# Reading a minibinder interface on a retrotransposon gag protein

A phenylalanine projects from one helix of the target, with an isoleucine a turn to one side and an arginine and a lysine a turn to the other. It belongs to a retrotransposon gag domain-containing protein from Clupeocephala, paired here with a two-helix minibinder of 64 residues. Every structure and every effect on binding described here is computed, not measured.

Target sequence: YFRLGPDEFKPEHETWSAYVERMELLFEAHDVDDEKKVPVLLSSVGAATYGLLRNLVQPDKPREKTFDQIVTILRDYYEPRPLVIAERFRYRKRVQKSGQTATEYAAELHQLAAKCDFGDRLDEALRDGFVSGVSSEACQRKLLSEDRLTFARAVELAVNMETAHRDAQQLRKGDDVTSVHEGKGDRRTPLKQEGCYRCKGMDHIDYGERDEGPQRRGLLG

Starting binder: SDNLEGLSPEQRLERRHQRWLDDHARDANAELRTMRRQGKSPAEVEARRQEYQDMYDELVEHAQ

Structure prediction before any mutation:
Amino acid sequence: YFRLGPDEFKPEHETWSAYVERMELLFEAHDVDDEKKVPVLLSSVGAATYGLLRNLVQPDKPREKTFDQIVTILRDYYEPRPLVIAERFRYRKRVQKSGQTATEYAAELHQLAAKCDFGDRLDEALRDGFVSGVSSEACQRKLLSEDRLTFARAVELAVNMETAHRDAQQLRKGDDVTSVHEGKGDRRTPLKQEGCYRCKGMDHIDYGERDEGPQRRGLLG
Amino acid sequence: SDNLEGLSPEQRLERRHQRWLDDHARDANAELRTMRRQGKSPAEVEARRQEYQDMYDELVEHAQ
């Protein structure tokens, strides 16, 4: 082989992230020194991608960038963040549905978060989404009162409260039905969660603030 | 940070909601800057800005 790296990058065949991953595996397999990673990358990507990079970094030259800078510049071009922004928006809107257990909701948040590129902040994002979206007002108040809450602890507390609520509801019906139907063992679960708790403290921070002027409109760059 | 001490549960929830809004705005503005650097037309940038503004407005409504 005359090539030391992968074949050139062809955006119609693979994502830039996939190409970089294969390049990093090549660096590992061949013990490529850090100072050689940029020359190997730039000589491998092909003329089209190199030409694009030259235009994007002007007045600097591609060789004046670090490996990570080049990867980031081309990722922003080839994999624009509008998908991530939309997935983060979907994630932030997701609340616990009627009849959905805390465990099921936590799993759903985990699924949605996989598309959100939260990185090393994933646990924080999961915790925050869970606390904000739980349907039980009592649960949410408990979670918001906790110091140093983790996602795992938040789910644990929510599950415990679901169990306690179910038991208390059974007692209010005048029966200890948890032991009465053990031969049946069938407890219909649509009432595991009681009441939809939504954040009602957000009446809008300020009606006069929303859309009142061009000041801090949220999106004007 | 521990600047949450002394805040009520409702105040803590409001700060989380504000962080959602701030994160969306930050991400959206970074994308718009990238589009401008890439030479996208003003019309394309404005269309994208409006799309992100609509999402922002929905996040405001959702938190009620």

That phenylalanine is target Phe89, and the binder's second helix covers it with Met55, Glu58 and Leu59. The first helix runs from target Leu144, past Asp128 and Arg92, to Ile85 and Pro82. Each round mutates the incumbent, the best binder so far, and is judged against it.

## Round 1: Glu10Tyr + Arg16Gln + Thr34Arg

In the first helix, Glu10 forms a salt bridge with target Arg141, Arg16 forms one with target Asp128 while sitting near Arg127, and Thr34 grazes target Asp76. The combination is predicted to weaken binding greatly and is dropped. The variant cannot be placed reliably on the target. Losing the salt bridges may be responsible, but no mutation is tested alone.

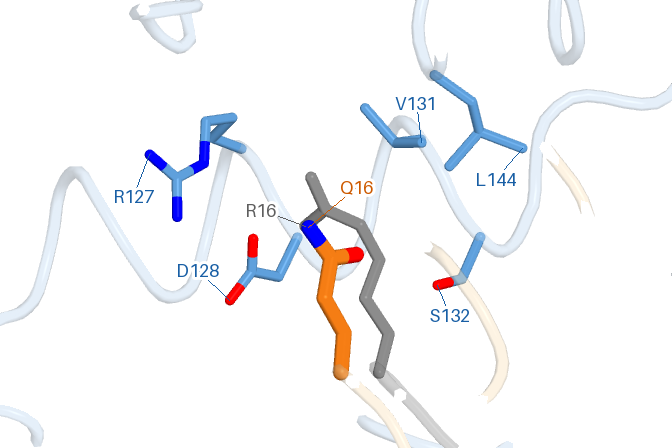
Arg16Gln on the incumbent's pose, with the old side chain gray, the new one orange, and target residues including Arg127, Asp128 and Val131 blue. These views use one predicted model apiece and draw its polar contacts as dashes; some don't hold up in repeat predictions, and the text doesn't count them.

## Round 2: Leu59Val

Leu59, in the second helix, rests against target Phe89. The calculation strongly disfavors valine, so leucine stays. No dependable bound arrangement emerges. Valine is shorter and less suited to helices, so it plausibly fails to reach the ring or unsettles the backbone.

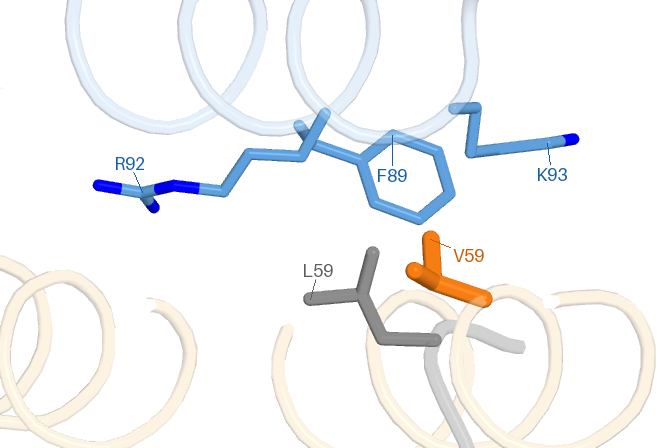
Leu59Val on the incumbent's pose, beside target Phe89, Arg92 and Lys93.

## Round 3: Pro9Asp + Asp27Glu + His62Trp

Pro9 touches target Leu144, Asp27 lies against target Ile85 and pairs with Arg88, and His62 meets target Lys93. This set is computed to be highly unfavorable and is discarded. Its placement is uncertain. A charge beside leucine, a longer acid or a bulkier ring could each spoil the fit.

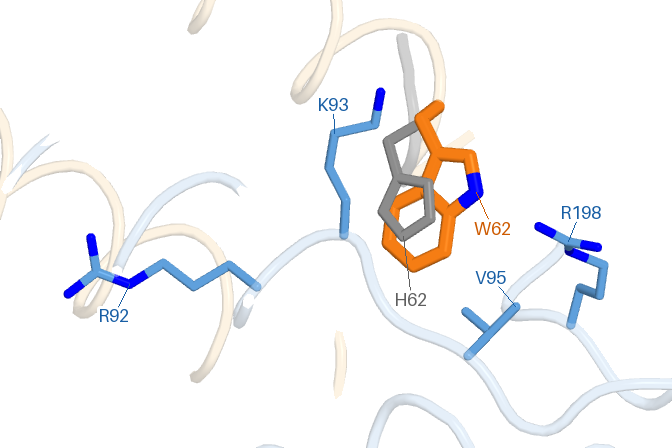
His62Trp on the incumbent's pose, near target Arg92, Lys93, Val95 and Arg198.

## Round 4: Ala25Leu

Ala25, midway along the first helix, only brushes target Leu219. Leucine is predicted to weaken binding sharply, and alanine remains. Crowding is conceivable, but there is no trustworthy complex in which to check.

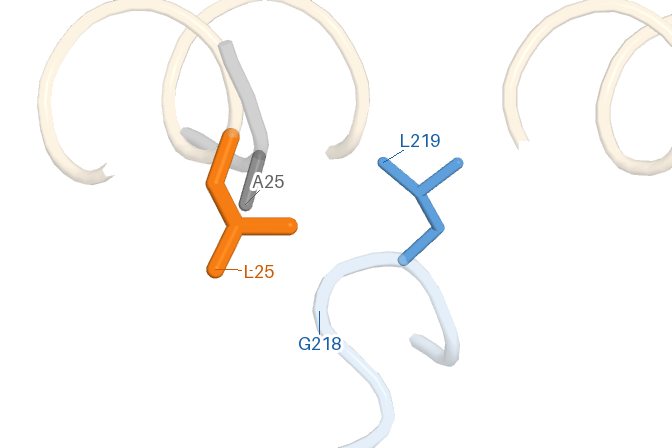
Ala25Leu on the incumbent's pose, next to target Gly218 and Leu219.

## Round 5: Gln18Ser

Gln18, also in the first helix, makes no lasting contact with the target. Serine is heavily disfavored by the calculation and is not kept. The binder loses its defined placement, which the contacts do not explain. Serine's lower helix propensity may matter, or the starting interface may be marginal enough for small changes to upset it.

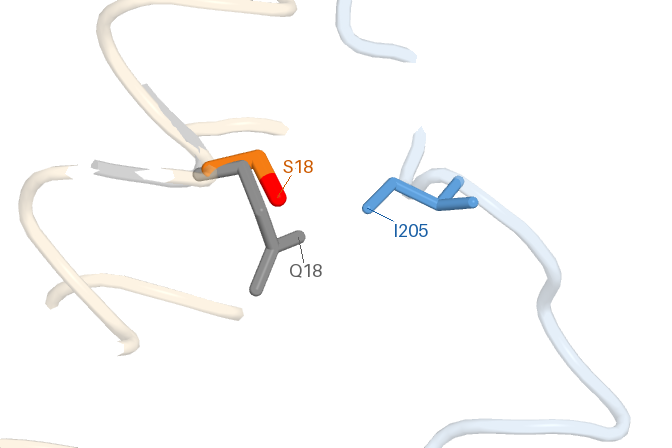
Gln18Ser on the incumbent's pose, with target Ile205.

## Round 6: Asn29Trp + Gln53Tyr + His62Gln

Asn29 skims target Leu219, Leu220 and Gly221. In the second helix, Gln53 has no regular partner and His62 leans on target Lys93. Together the mutations are computed to be very unfavorable, leaving the incumbent in place. With no reliable complex, the added aromatic bulk cannot be separated from the loss of histidine.

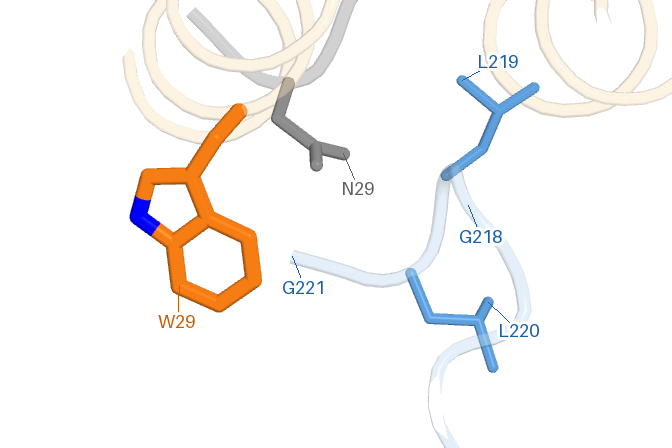
Asn29Trp on the incumbent's pose, alongside target Gly218 through Gly221.

## Round 7: Arg12Lys + Asp27His + Leu59Tyr

Arg12 hydrogen-bonds to the backbone of target Leu144, Asp27 meets target Ile85 and Arg88, and Leu59 covers target Phe89. Binding is predicted to weaken severely, and all three are rejected. The new contacts are unresolved. Histidine lacks the negative charge that pairs with target Arg88, which is one possible cause among several.

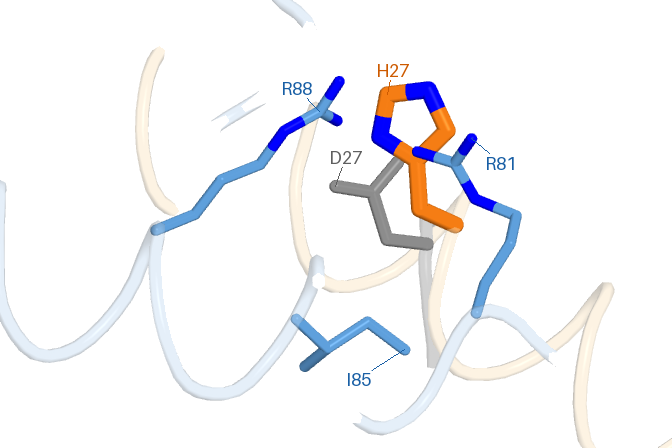
Asp27His on the incumbent's pose, facing target Arg81, Ile85 and Arg88.

## Round 8: Leu32Ile + Leu59Tyr + Glu61Asp

Leu59 contacts target Phe89, while Leu32 and Glu61 have no consistent target partners. The calculation strongly disfavors the trio, so the incumbent stands. No credible placement is found. Tyrosine may be too large here, but isoleucine and aspartate are also poorer helix formers than the residues they replace.

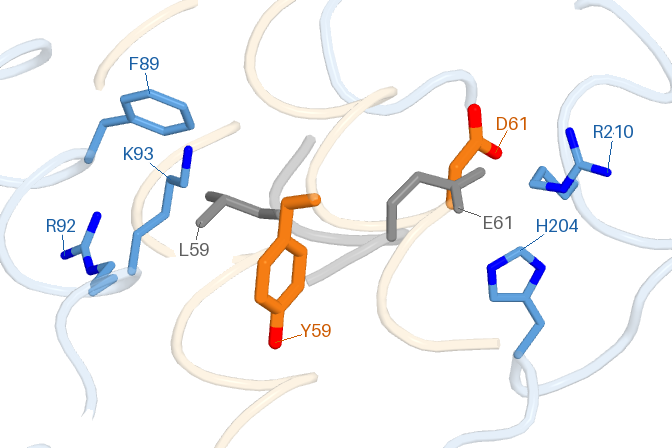
Leu59Tyr + Glu61Asp on the incumbent's pose, with target Phe89, Arg92, Lys93, His204 and Arg210.

## Round 9: Leu59Glu

An acid replaces the leucine lying on target Phe89. It is computed to be highly unfavorable and goes no further. The bound arrangement is ill-defined, despite the positive charges of target Arg92 and Lys93 nearby. Taken with valine and tyrosine, this suggests that the position needs leucine's shape as well as its nonpolar character.

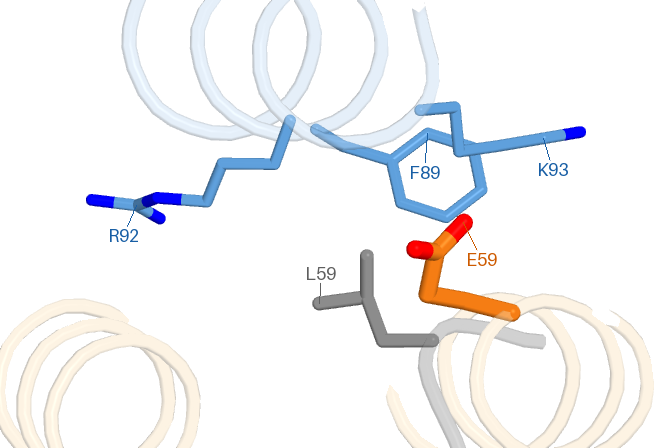
Leu59Glu on the incumbent's pose, beside target Phe89, Arg92 and Lys93.

## Round 10: Leu13Gly + Val60Leu + Gln64Arg

Leu13 nestles against target Ser132 and Leu144, whereas Val60 and the terminal Gln64 make no persistent target contact. The set is predicted to weaken binding greatly and is left behind. It yields no convincing complex. Glycine is the natural suspect, since it removes a packing side chain and loosens helices, but its effect is not isolated.

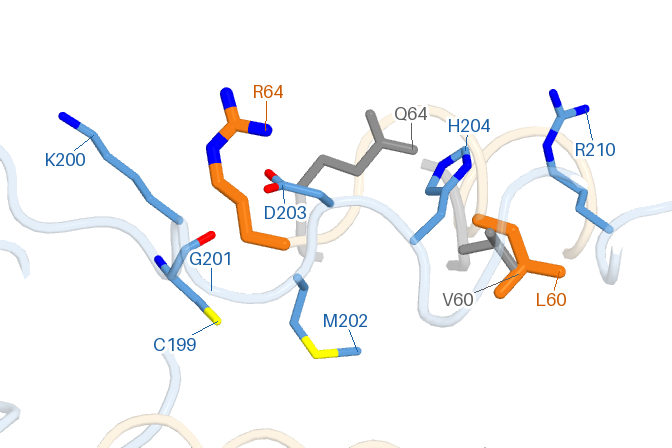
Val60Leu + Gln64Arg on the incumbent's pose, near target Cys199 through His204 and Arg210.

## Round 11: Arg19His + His24Asp + Val60His

Arg19 pairs with target Glu124 close to Arg121, His24 lightly touches target Ile85, and Val60 has no settled partner. The result is plainly disfavored by the calculation, and the starting binder remains the incumbent.

In a shifted pose, Asp24 forms salt bridges with target Arg88 and Arg92, His19 only grazes target Arg121, and His60 stays unengaged. Binder Trp20 leaves target Ser132 for Phe118, Arg121 and Glu124. Binder Asp23 loses target Arg92, and binder Asp27 loses target Ile85. The new pairings apparently do not repay what is lost.

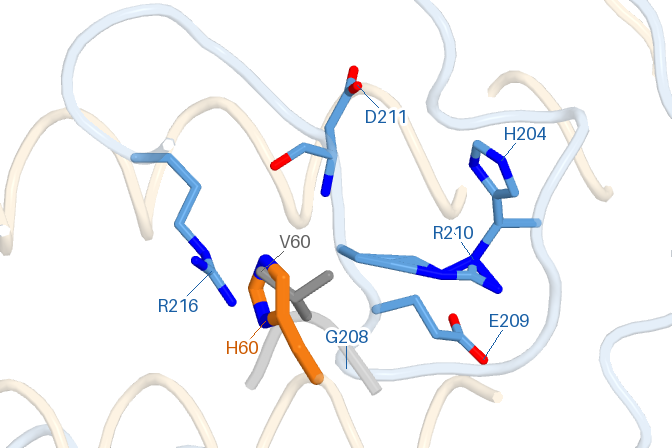
Val60His, with target His204, Glu209, Arg210, Asp211 and Arg216.

## Round 12: Trp20Met

Trp20, in the first helix, lies against target Arg92 and Ser132. Methionine is predicted to strengthen binding greatly, and this variant becomes the incumbent.

Met20 keeps the contact with target Arg92 but not with Ser132. As the binder shifts, its Glu31 reaches target Ile85 and its Asp23 gives up the salt bridge to target Arg92. A slim, flexible side chain probably lets the helix settle in a way that the rigid indole ring prevents.

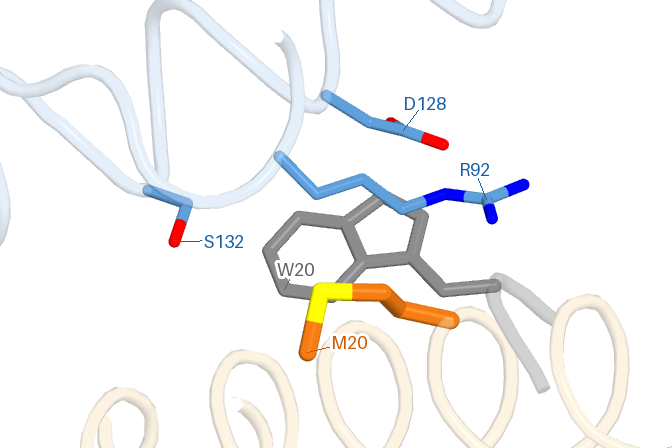
Trp20Met among target Arg92, Asp128 and Ser132.

## Round 13: Arg48Trp

Arg48, in the second helix, sits against target Pro82. Tryptophan is computed to be unfavorable, so arginine is retained. Trp48 still touches that proline, although the pose moves. Aromatic rings often stack well on proline, and the contacts offer no clear explanation for the decline.

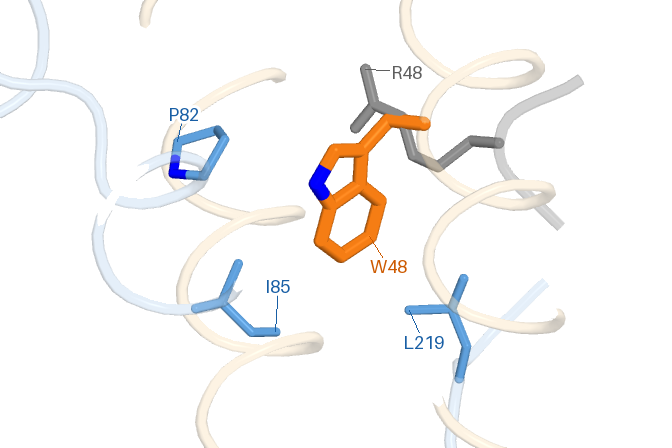
Arg48Trp beside target Pro82, Ile85 and Leu219.

## Round 14: Gln64Arg

In the current incumbent, the terminal Gln64 brushes target Tyr197 and Arg198. Predicted binding is essentially unchanged, and the mutation is not adopted. The pose adjusts, Arg64 meets target Lys192, and binder His62 gains a hydrogen bond to the backbone of target Lys93. Contacts near a mobile chain end may be worth little.

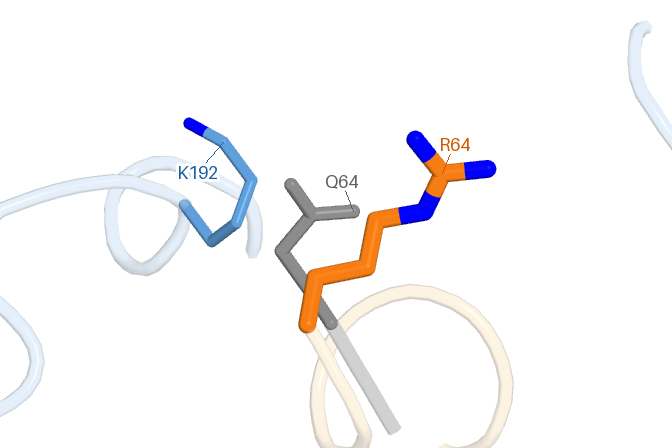
Gln64Arg beside target Lys192, with the old binder laid onto the new pose.

## Round 15: Arg16Ile + Asp57Phe + Ala63Phe

Arg16 pairs with target Asp128 but lies near the like charge of Arg127. Asp57 and Ala63, in the second helix, have no stable target contacts. The calculation favors this combination, and all three mutations join Met20 in the new incumbent.

Ile16 fits against target Asp128 and Val131. Phe57 merely skims target Gln215 and Leu220, as Phe63 does target Arg92 and Ser132. The repositioned binder adds a hydrogen bond from Arg12 to the backbone of target Glu146, while Met20 reaches target Asp128 and Tyr56 reaches target Met202. Isoleucine plausibly relieves repulsion and supplies nonpolar packing that the glutamine of round 1 would not, though neither is tested alone.

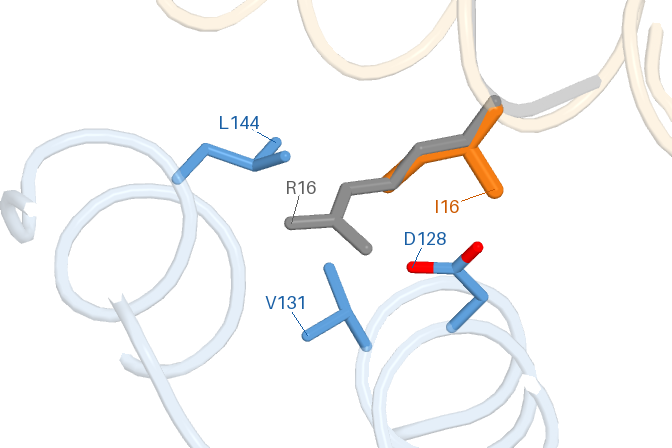
Arg16Ile with target Asp128, Val131 and Leu144, the old binder laid onto the new pose.

## Round 16: Ser8Thr + Asn29Arg + Phe57Asp

Ser8, in the opening loop, and Asn29, in the first helix, have no regular partners in this incumbent. Phe57, which grazes target Gln215 and Leu220, reverts to aspartate. The set is computed to be roughly neutral, and the incumbent holds.

With the pose shifted, Arg29 pairs with target Asp211 but approaches Arg217, so attraction and repulsion may cancel. Thr8 and Asp57 make no lasting contact. The tolerated reversion suggests that Phe57 contributes little.

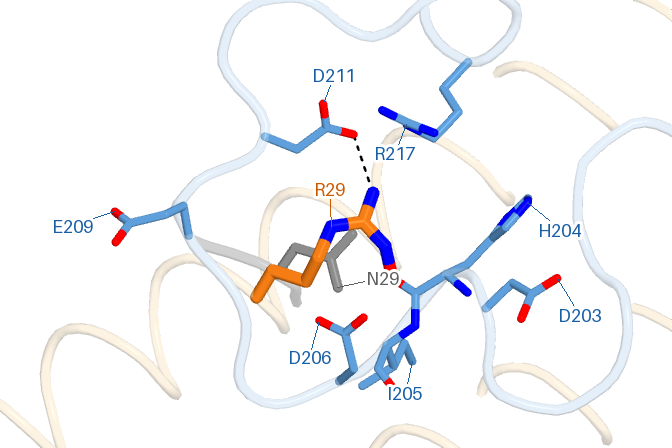
Asn29Arg with target Asp203 through Asp206, Glu209, Asp211 and Arg217.

## Round 17: Asn29Arg

Asn29, with no firm hold on the target, now changes alone. Arginine is predicted neither to strengthen nor to weaken binding appreciably, and it is not carried forward. The pose moves, and Arg29 only brushes target Gly208 and Glu209. Its salt bridge from round 16 does not recur, which argues against that pairing being a dependable anchor.

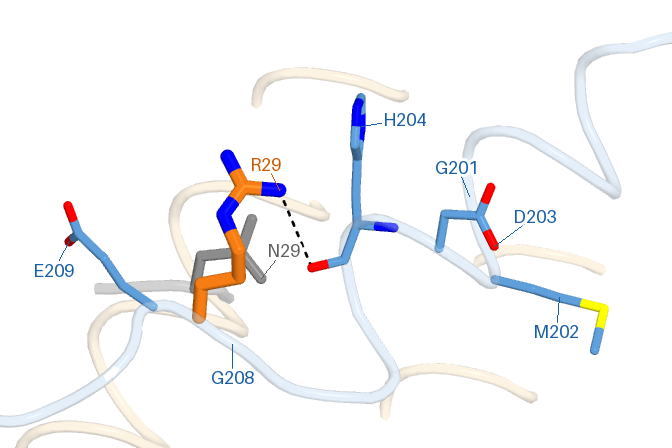
Asn29Arg near target Gly201 through His204, Gly208 and Glu209.

## The best design: Arg16Ile + Trp20Met + Asp57Phe + Ala63Phe

The incumbent from round 15 leads the series. It is predicted to bind far more strongly than the starting binder, and its interface is modelled with confidence.

Final binder: SDNLEGLSPEQRLERIHQRMLDDHARDANAELRTMRRQGKSPAEVEARRQEYQDMYFELVEHFQ

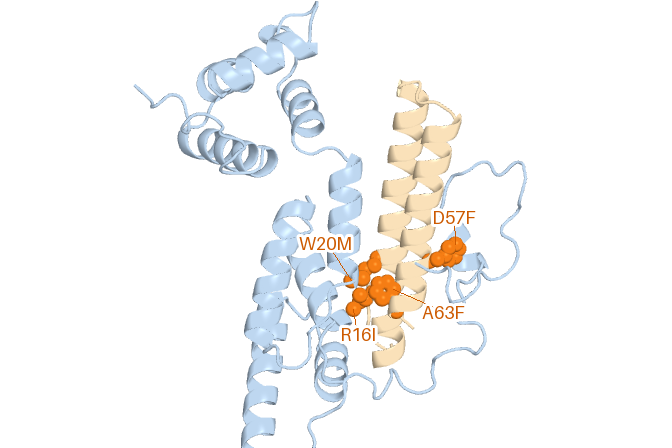
The whole final complex, with the target pale blue, the binder pale orange, and the side chains that differ from the start as orange spheres.

## What this target wants from a binder

The predictions favor nonpolar side chains of moderate size at the heart of the interface. The clearest case is methionine at binder position 20, against target Arg92 and Asp128. Leucine is preferred at binder position 59, where it joins Met55 over target Phe89. Isoleucine at position 16 appears to suit target Val131, though the evidence comes from a combined mutation.

The modelled interface extends outward through contacts that are not tested individually. Binder Pro9, Arg12 and Leu13 gather around target Leu144, with the arginine hydrogen-bonding to the backbone. Binder Glu31, Arg48 and Tyr52 cover the patch formed by target Pro82 and Ile85. Acids at binder positions 27 and 58 complement target Arg88 and Lys93, and binder Arg19 pairs with target Asp128.

The calculations argue against tryptophan at binder positions 20 and 48, and against valine, glutamate and possibly tyrosine at 59. They also disfavor Ser18 and Leu25 in the starting binder, although its apparent fragility limits what any early loss can teach. Extra arginines at positions 29 and 64 bring no computed gain. Overall, the predictions favor a close fit along the target's helices over added contacts at the edges.